Q: The target is a cupin type-2 domain-containing protein from a Thermoprotei archaeon.

Target sequence: MCRGCLDLVVIIEPGDAEWVVVNEKVRRKVFSSGNLMFVIYDLDPGAEVPLHQHPEEQAGFIVKGEVEIYTDTTRRVLKEGSWYHFEPNEPHGGRVVGSQKALVVDVFTPPKKEFLEPSRK

Starting nanobody: QVQLQESGGGLVQPGGSLRLSCAASGSTIRGQNVGWYRQAPGKQREPVAISTADDYAIYAEPVKGRFTISRDNAQNKVYLQMNSLKPEDTAVYYCWLYHRGSRTKSWGQGTQVTVSS

The predicted pose of the binder on its target:
């Protein structure tokens, strides 16, 4: 905790978080405050998130592009402006469709510990 | 009432293969999502593969490229071909069916797969 801080608000400017390369088609920026983690995904065409699950509750928003999501019950292409929500431990995955990049914001609660650790090449 | 019965589990050496089968009764699998989960001792049940109603296969990362899900709508069966097996694949494998009409999942009783030298 910073000595003399008077503001409780946390503000992250575009340059405050660095892009972390996940793979050739996927980059992310991560920040966490309180019980929330925000992840901005920059996704190339053909990017995939394989079927997986995690205990963290997750919501997301398609800022740009088209992303197909899938769960045990649903397979659907989402366009910009769409929201989605996954329950804790709900299996899910997705992929970028079409030729356009996608930009997606995910929110996790609680924060995913694995995203707080630096990636190694 | 939907019932699912798995078979084909067993003991196999690392690098080996097994084919799991799941026979469904009480509902057709045609038009429904079906798939496989697995559960290792002391771990949470995790997804393995989905065969969607529209003939699309989805795989979890640890099994992609090694496992192949397929279905036979006429015989009302779901299969999981498991190649290049690793000790980490040791688990009870459960077949499931999502019934769209009732919006419920049905589970089989599971079949044990053990990968050990």
């Amino acid at each position: 905790m910073c000595r003399g801080c008077l503001d409780l608000v946390v503000i992250i400017e575009p340059g405050d978080a660095e892009w972390v390369v996940v793979n050739e088609k996927v980059r992310r920026k991560v920040f966490s405050s309180g019980n929330l983690m925000f992840v901005i995904y920059d996704l190339d065409p053909g990017a995939e998130v394989p079927l997986h699950q995690h205990p963290e509750e997750q919501a997301g928003f398609i800022v740009k592009g088209e992303v197909e999501i899938y769960t045990d019950t649903t397979r659907r292409v989402l366009k910009e402006g769409s929201w989605y929500h996954f329950e804790p431990n709900e299996p899910h995955g997705g992929r970028v469709v079409g030729s356009q990049k996608a930009l997606v914001v995910d929110v996790f609660t609680p924060p995913k510990k694995e995203f707080l650790e630096p990636s190694r090449k | 009432q939907v019932q699912l019965q798995e078979s084909g589990g067993g003991l196999v050496q690392p690098g080996g293969s097994l084919r799991l089968s799941c026979a469904a009764s009480g509902s057709t699998i045609r038009g429904q999502n079906v798939g496989w989960y697995r559960q290792a001792p002391g771990k949470q049940r995790e997804p393995v593969a989905i065969s969607t109603a529209d003939d699309y296969a989805i795989y979890a990362e640890p099994v992609k490229g090694r496992f192949t899900i397929s279905r036979d709508n006429a015989q009302n069966k779901v299969y999981l071909q498991m190649n290049s097996l690793k000790p980490e694949d040791t688990a009870v494998y459960y077949c499931w069916l999502y019934h769209r009409g009732s919006r419920t999942k049905s589970w089989g009783q599971g079949t044990q797969v053990t990968v050990s030298s």

A: Every structure and binding outcome here is computed, not measured.

Q: With each chain numbered sequentially, the first nanobody mutant carries Thr52Trp and Arg103Lys. Thr52 in CDR2 grazes target Arg75, while Arg103 in CDR3 has no lasting contact. Would it bind less well than the starting design?

A: No, it is predicted to bind better, and becomes the reference. Trp52 lies against target Tyr70 and Arg75 while Lys103 stays unengaged, so the broad indole probably explains the gain.

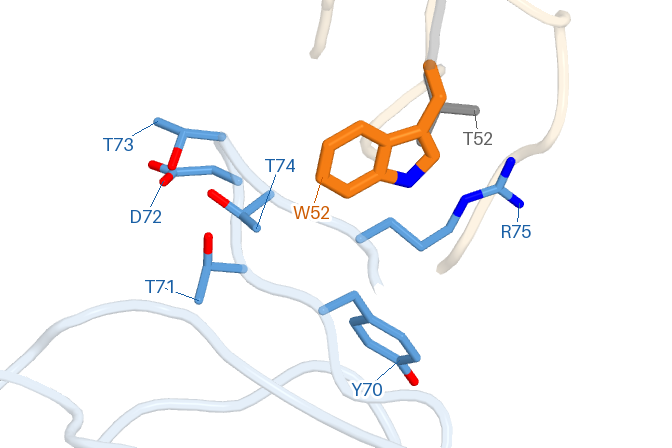
Thr52Trp near Tyr70 and Arg75, with the old side chain gray, the new one orange and target residues blue. Each close-up shows one of several predicted models, with close polar atoms joined by dashes; the text goes by what most predictions agree on, which may be fewer bonds.

Q: Do Asn33Lys, Tyr56His and Tyr59Trp leave affinity intact? Asn33 in CDR1 hydrogen-bonds to the target backbone at Asp72 and Thr73. In CDR2, Tyr56 rests on target Arg75, and Tyr59 brushes Pro50 and Leu51.

A: No, predicted affinity drops sharply. No reliable binding pose emerges, though lysine may be too long to replace asparagine's backbone bonds.

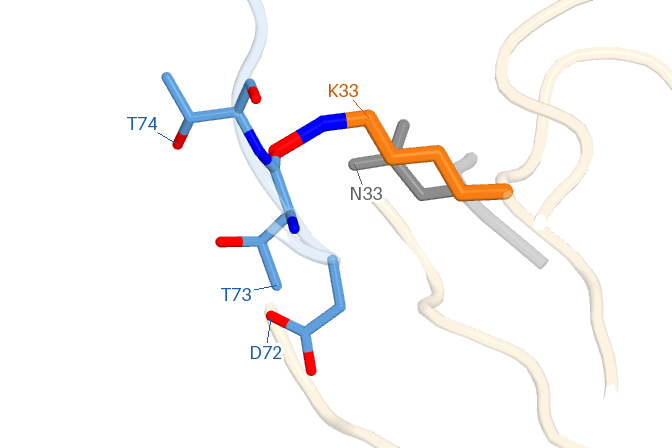
Asn33Lys beside target Asp72, Thr73 and Thr74.

Q: What happens with Asp54Pro and Lys105His? Asp54 in CDR2 forms a salt bridge with target Arg75, as Lys105 in CDR3 does with target Asp72.

A: Predicted binding goes down. Pro54 loses contact and His105 only skims target Asp72 and Thr73, suggesting that one or both charge pairs matter.

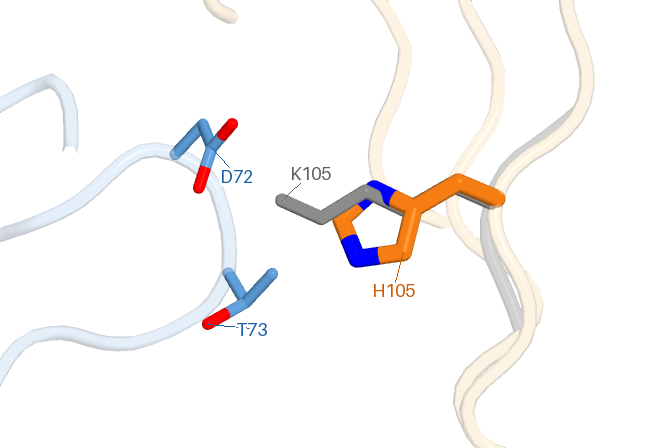
Lys105His beside target Asp72 and Thr73.

Q: In CDR2, Ile50 touches target Leu51 and Asp72, Trp52 covers Tyr70 and Arg75, and Ile58 meets Leu51 and Tyr70. Which way does binding go with Ile50His, Trp52Thr and Ile58Leu?

A: Steeply downward, in the prediction. The complex is too uncertain to read, but changing these hydrophobic side chains together may spoil their fit.

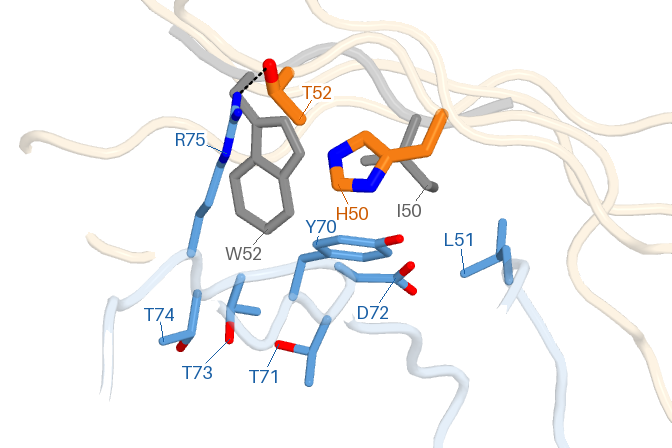
Trp52Thr and Ile50His near target Leu51, Tyr70, Asp72 and Arg75.

Q: Do Trp52Thr, Asp55Gly and Tyr56Val compromise recognition? Trp52 and Tyr56 both lean on target Arg75, the former also on Tyr70; Asp55 in CDR2 has no steady partner.

A: Yes, modelled recognition suffers. Val56 still meets target Arg75, but Thr52 hardly reaches it and leaves Tyr70. Losing the indole plausibly outweighs new packing elsewhere.

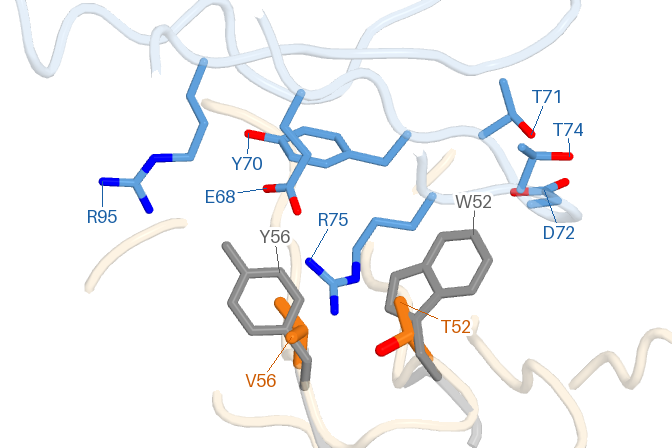
Trp52Thr and Tyr56Val near target Tyr70 and Arg75.

Q: Suppose the reference acquires Ile50Ala and Tyr59Gln. Ile50 sits against target Leu51 and Asp72, and Tyr59 grazes Pro50 and Leu51. Where would binding move?

A: Downward, by prediction. Gln59 gains a backbone hydrogen bond with target Leu51, but Ala50 scarcely reaches that leucine, so it is probably too small.

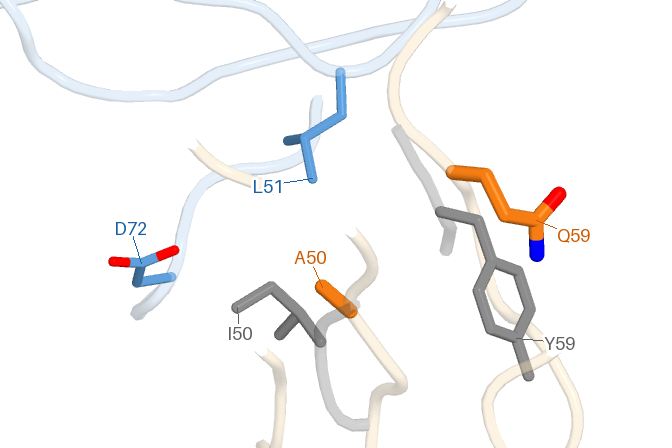
Tyr59Gln and Ile50Ala near target Leu51 and Asp72.

Q: Would a mutant with Trp52Thr, Ile58Tyr and Arg100Phe bind less well? Trp52 contacts target Tyr70 and Arg75, Ile58 contacts Leu51 and Tyr70, and Arg100 in CDR3 has no stable partner.

A: No, it is predicted to bind better and becomes the reference, retaining Lys103. Tyr58 hydrogen-bonds to target Glu68 and lies against Glu68, Tyr70 and Arg75, apparently taking over the tryptophan's role. Thr52 disengages and Phe100 only brushes target Thr73, so Tyr58 is the likeliest contributor, though no mutant isolates it.

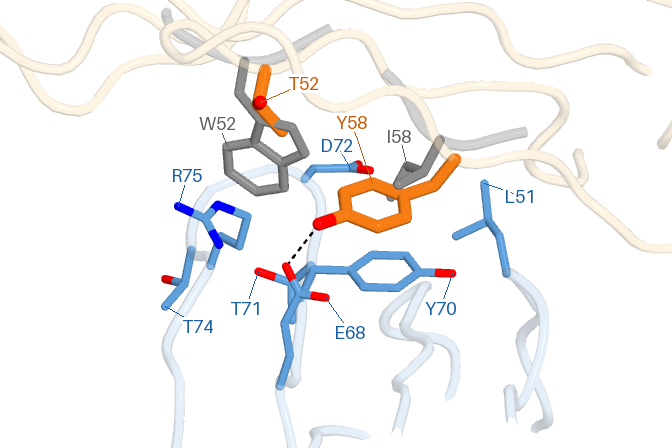
Ile58Tyr and Trp52Thr near target Glu68, Tyr70 and Arg75.

Q: Does affinity survive Tyr56Ile, Tyr59Ile and Tyr98Arg? Tyr56 rests on target Arg75, Tyr59 now bonds backbone to backbone with Leu51, and Tyr98 in CDR3 touches Thr73.

A: No, computed affinity falls heavily. With no dependable pose, the loss cannot be traced to any one missing ring.

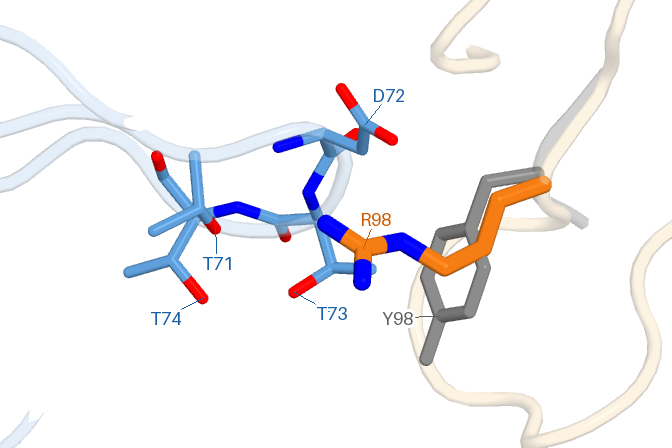
Tyr98Arg, overlaid on the reference pose, near target Asp72 and Thr73.

Q: What happens with Asp54Pro, Tyr56Asp and Tyr58Val? All three original residues engage target Arg75, and Tyr58 also reaches Glu68 and Tyr70.

A: Binding is expected to weaken greatly. Asp56 forms a salt bridge with target Arg75, but Pro54 makes none and Val58 keeps only Tyr70. A relocated charge seemingly cannot make up for the lost aromatic contacts.

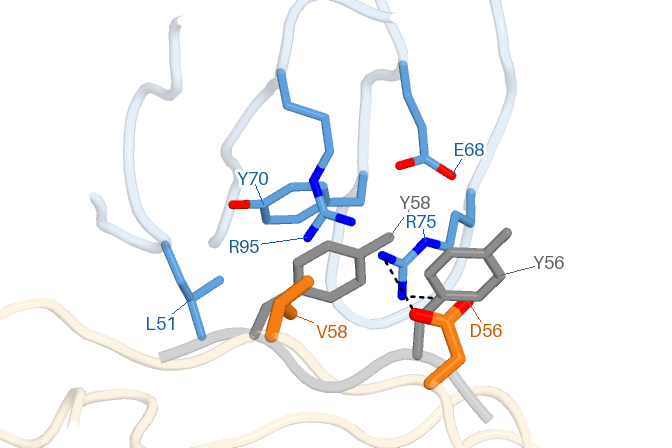
Tyr58Val and Tyr56Asp near target Glu68, Tyr70 and Arg75.

Q: Asn33 bonds to the backbone of target Asp72, and Tyr98 lies on Thr73. In which direction do Asn33Tyr and Tyr98Lys shift binding?

A: Downward: predicted binding deteriorates. Tyr33 bonds to the target backbone at Thr74 and Arg75, and Lys98 pairs with Asp72. However, the binder's framework residues Tyr37 and Arg45 lose their hydrogen bonds to target Asp72 and Gln53, so the new contacts may come at the cost of the original seating.

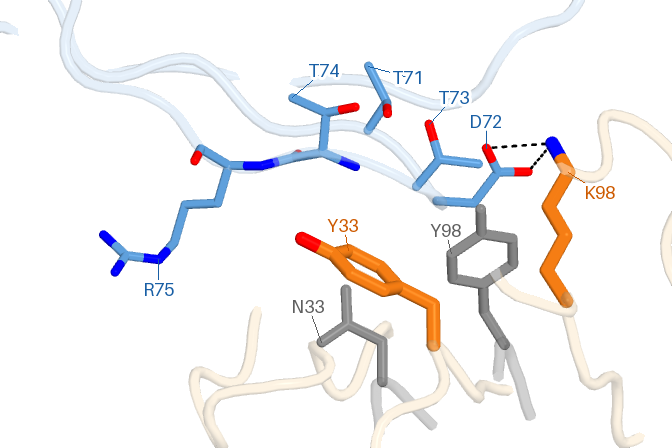
Asn33Tyr and Tyr98Lys along target Thr71 to Arg75.

Q: Do Ile50Tyr and Trp96Leu impair recognition? Ile50 now meets target Leu51 and Tyr70, and Trp96 in CDR3 presses on Asp72.

A: Yes, recognition is predicted to weaken. Tyr50 trades target Tyr70 for Thr71 and Asp72. Leu96 still touches Asp72, but binder Lys105 no longer nestles against it, hinting at a poorer fit around that aspartate.

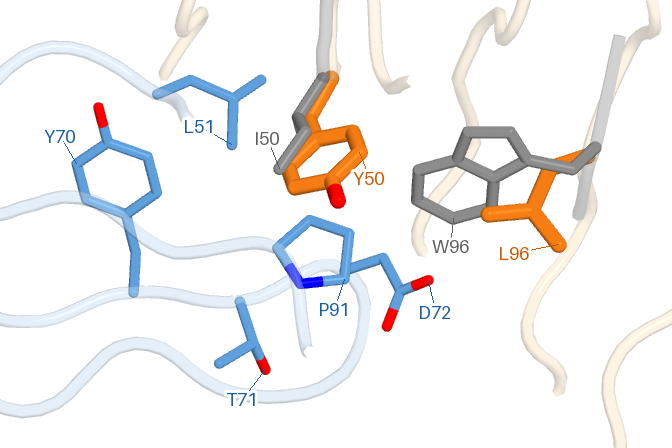
Ile50Tyr and Trp96Leu near target Leu51, Tyr70 and Asp72.

Q: If the reference takes on Asp54Trp and Tyr59Met, where does binding move? Asp54 pairs with target Arg75, and Tyr59 shares a backbone bond with Leu51.

A: Far downward, as modelled. Trp54 lies on target Arg75 without balancing its charge, and Met59 merely skims Pro50 and Leu51. Either lost polar link could be responsible.

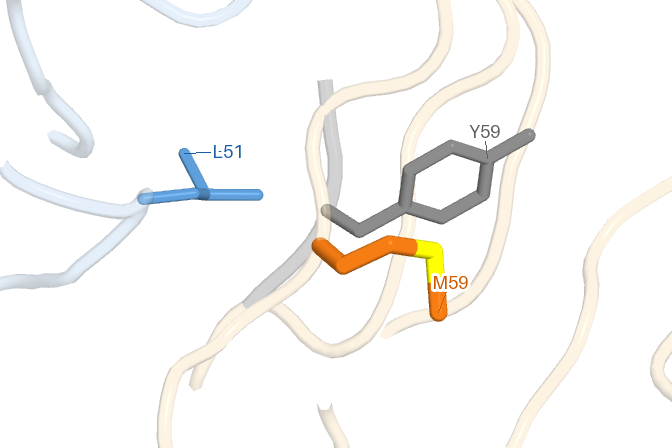
Tyr59Met beside target Leu51.

Q: Would Ile50Glu, Tyr56Asp and Tyr58Phe weaken binding? Ile50 touches target Leu51 and Tyr70, Tyr56 touches Arg75, and Tyr58 hydrogen-bonds to Glu68.

A: Yes, predicted binding is much weaker, with no convincing pose. Glutamate would put charge against a hydrophobic patch, and phenylalanine lacks tyrosine's hydroxyl, but the edits' effects cannot be separated.

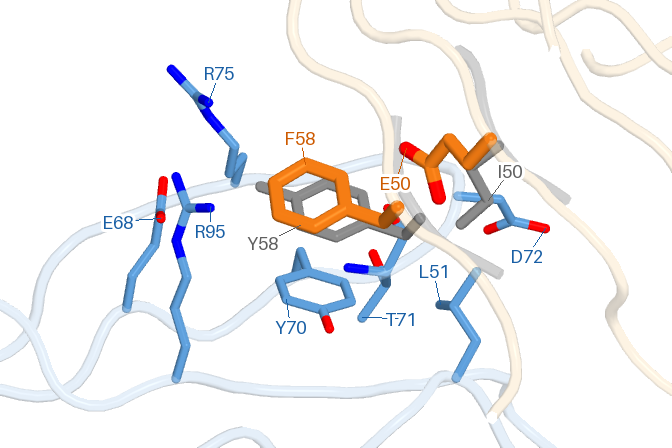
Tyr58Phe and Ile50Glu near target Leu51, Glu68 and Tyr70.

Q: Tyr56 leans on target Arg75, and Trp96 on Asp72. Do Tyr56Pro and Trp96Phe preserve affinity?

A: No, expected affinity plunges. Both replacements keep their partners, although binder Lys105 loses its packing against target Asp72. The contacts hardly explain so large a drop; proline may distort CDR2.

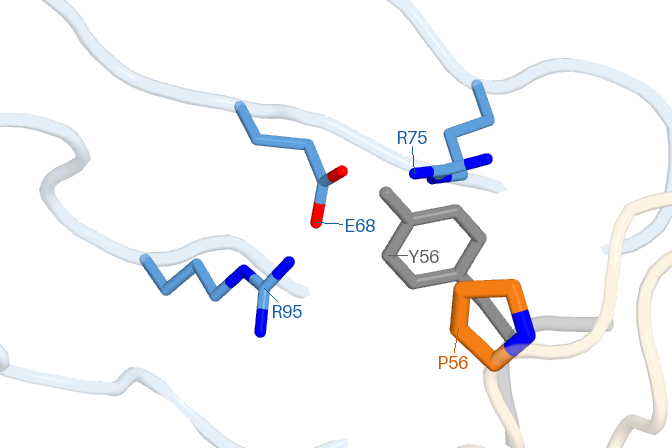
Tyr56Pro near target Glu68, Arg75 and Arg95.

Q: What becomes of binding with Asn33Glu, Tyr58Leu and Tyr59Thr? The original residues hydrogen-bond to target Asp72, Glu68 and Leu51, respectively.

A: It is predicted to fall steeply, and the pose is unresolved. Glu33 might repel target Asp72, while leucine's side chain cannot bond to Glu68.

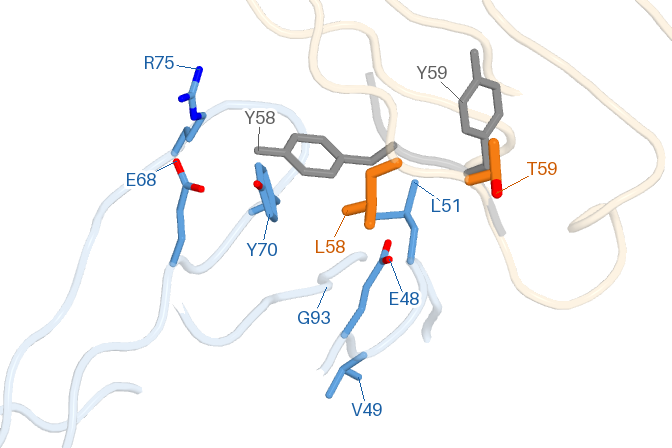
Tyr58Leu and Tyr59Thr near target Leu51, Glu68 and Tyr70.

Q: Which way do Tyr56Arg, Tyr98Phe and Phe100Tyr take binding? Tyr56 contacts target Arg75, while Tyr98 rests on Thr73 and Phe100 grazes it.

A: Downward, according to the prediction. Phe98 keeps target Thr73 and Tyr100 bonds to its backbone, but Arg56 sits against target Arg75. Repulsion between the positive charges probably outweighs the added bond.

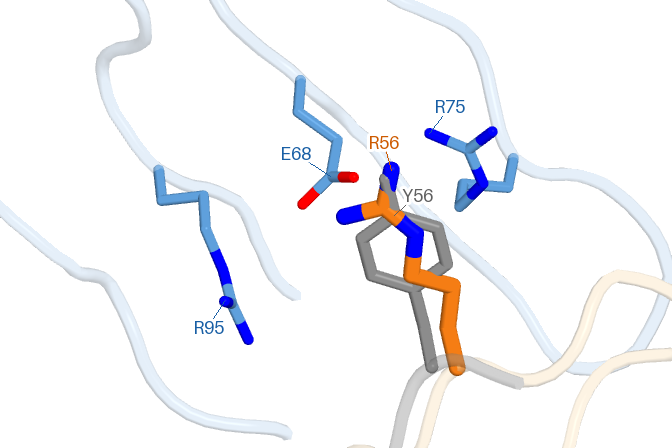
Tyr56Arg near target Glu68, Arg75 and Arg95.

Q: Do Tyr59His and Lys105Gly compromise recognition? Tyr59 has its backbone bond to target Leu51, and Lys105 its salt bridge to Asp72.

A: Yes, computed recognition declines. His59 only brushes target Pro50 and Leu51, and Gly105 loses contact, so both edits may contribute.

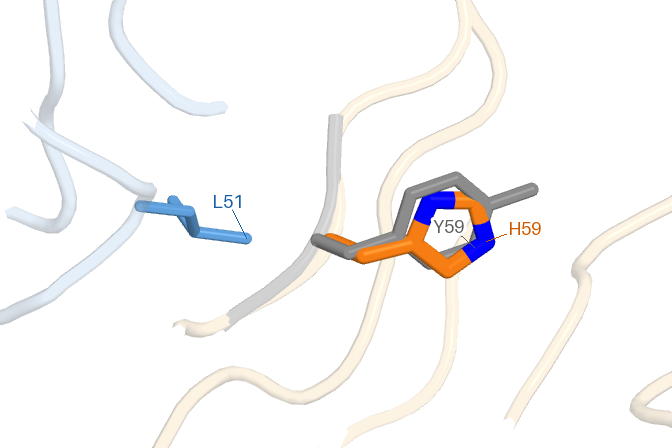
Tyr59His beside target Leu51.

Q: Asn33 and Tyr59 bond to the target backbone at Asp72 and Leu51. Where would Asn33Leu and Tyr59Phe send binding?

A: Sharply downward, in the prediction, leaving no trustworthy pose. Leucine cannot make asparagine's side-chain hydrogen bonds, a plausible cause, though the hydroxyl lost from Tyr59 may also matter.

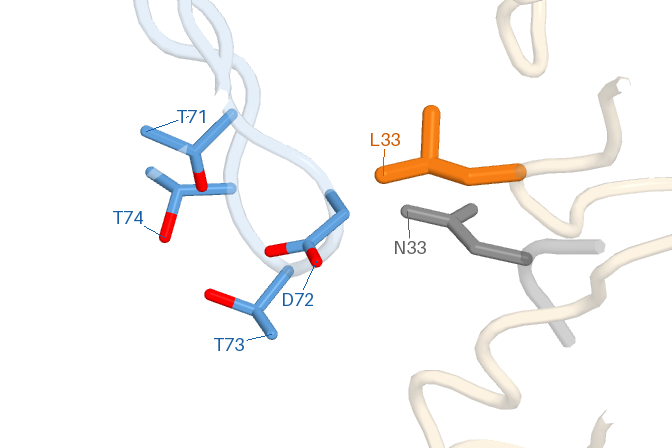
Asn33Leu along target Thr71 to Thr74.

Q: Would a mutant with Tyr58Asn, Phe100Ile and Lys105Arg bind less well? Tyr58 spans target Glu68, Tyr70 and Arg75, Phe100 skims Thr73, and Lys105 pairs with Asp72.

A: Yes, it is predicted to bind far less well, and its placement is uncertain. Since Arg105 keeps the charge and Phe100 makes little contact, losing the Tyr58 ring is the main suspect.

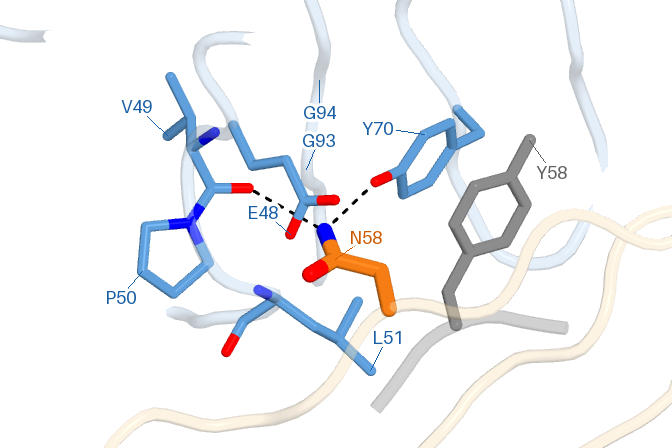
Tyr58Asn near target Pro50, Leu51 and Tyr70.

Q: Which design is best overall?

A: The one carrying Ile58Tyr, Arg100Phe and Arg103Lys, with position 52 back to threonine. It is predicted to bind far better than the start, with moderate confidence in its interface.

Final sequence: QVQLQESGGGLVQPGGSLRLSCAASGSTIRGQNVGWYRQAPGKQREPVAISTADDYAYYAEPVKGRFTISRDNAQNKVYLQMNSLKPEDTAVYYCWLYHFGSKTKSWGQGTQVTVSS

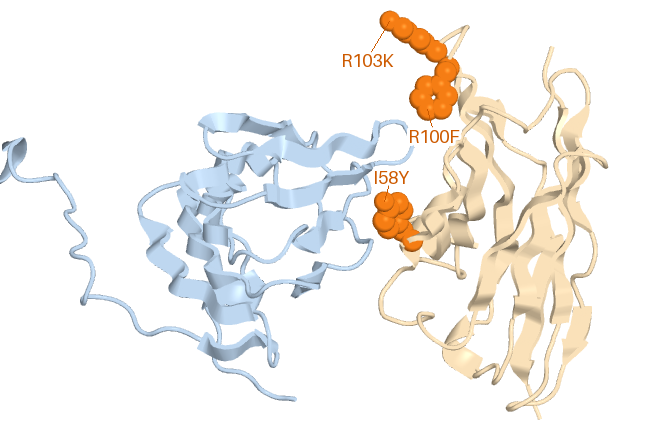
The whole final complex, with the target pale blue, the binder pale orange and side chains that differ from the start as orange spheres.

Q: What does this target want from a binder?

A: The predictions favor an aromatic ring over target Tyr70 and Arg75, best supplied here by binder Tyr58, which also bonds to Glu68. Nearby, they favor acidic Asp54 and aromatic Tyr56 against target Arg75, hydrophobic Ile50 on target Leu51, and Tyr59 along that leucine's backbone.

Around target Asp72 and Thr73, they favor the binder's small polar Asn33, positive Lys105 and aromatic Trp96 and Tyr98. The binder's framework contributes too, through Tyr37, Arg45, Pro47, Glu61 and a salt bridge from Lys64 to target Glu48, though none of these is edited.

The predictions argue against breaking the salt bridges, placing positive charge beside target Arg75, shrinking or charging binder position 50, and replacing Asn33 or the CDR2 tyrosines. Because every mutant combines edits, each single-position preference remains an inference.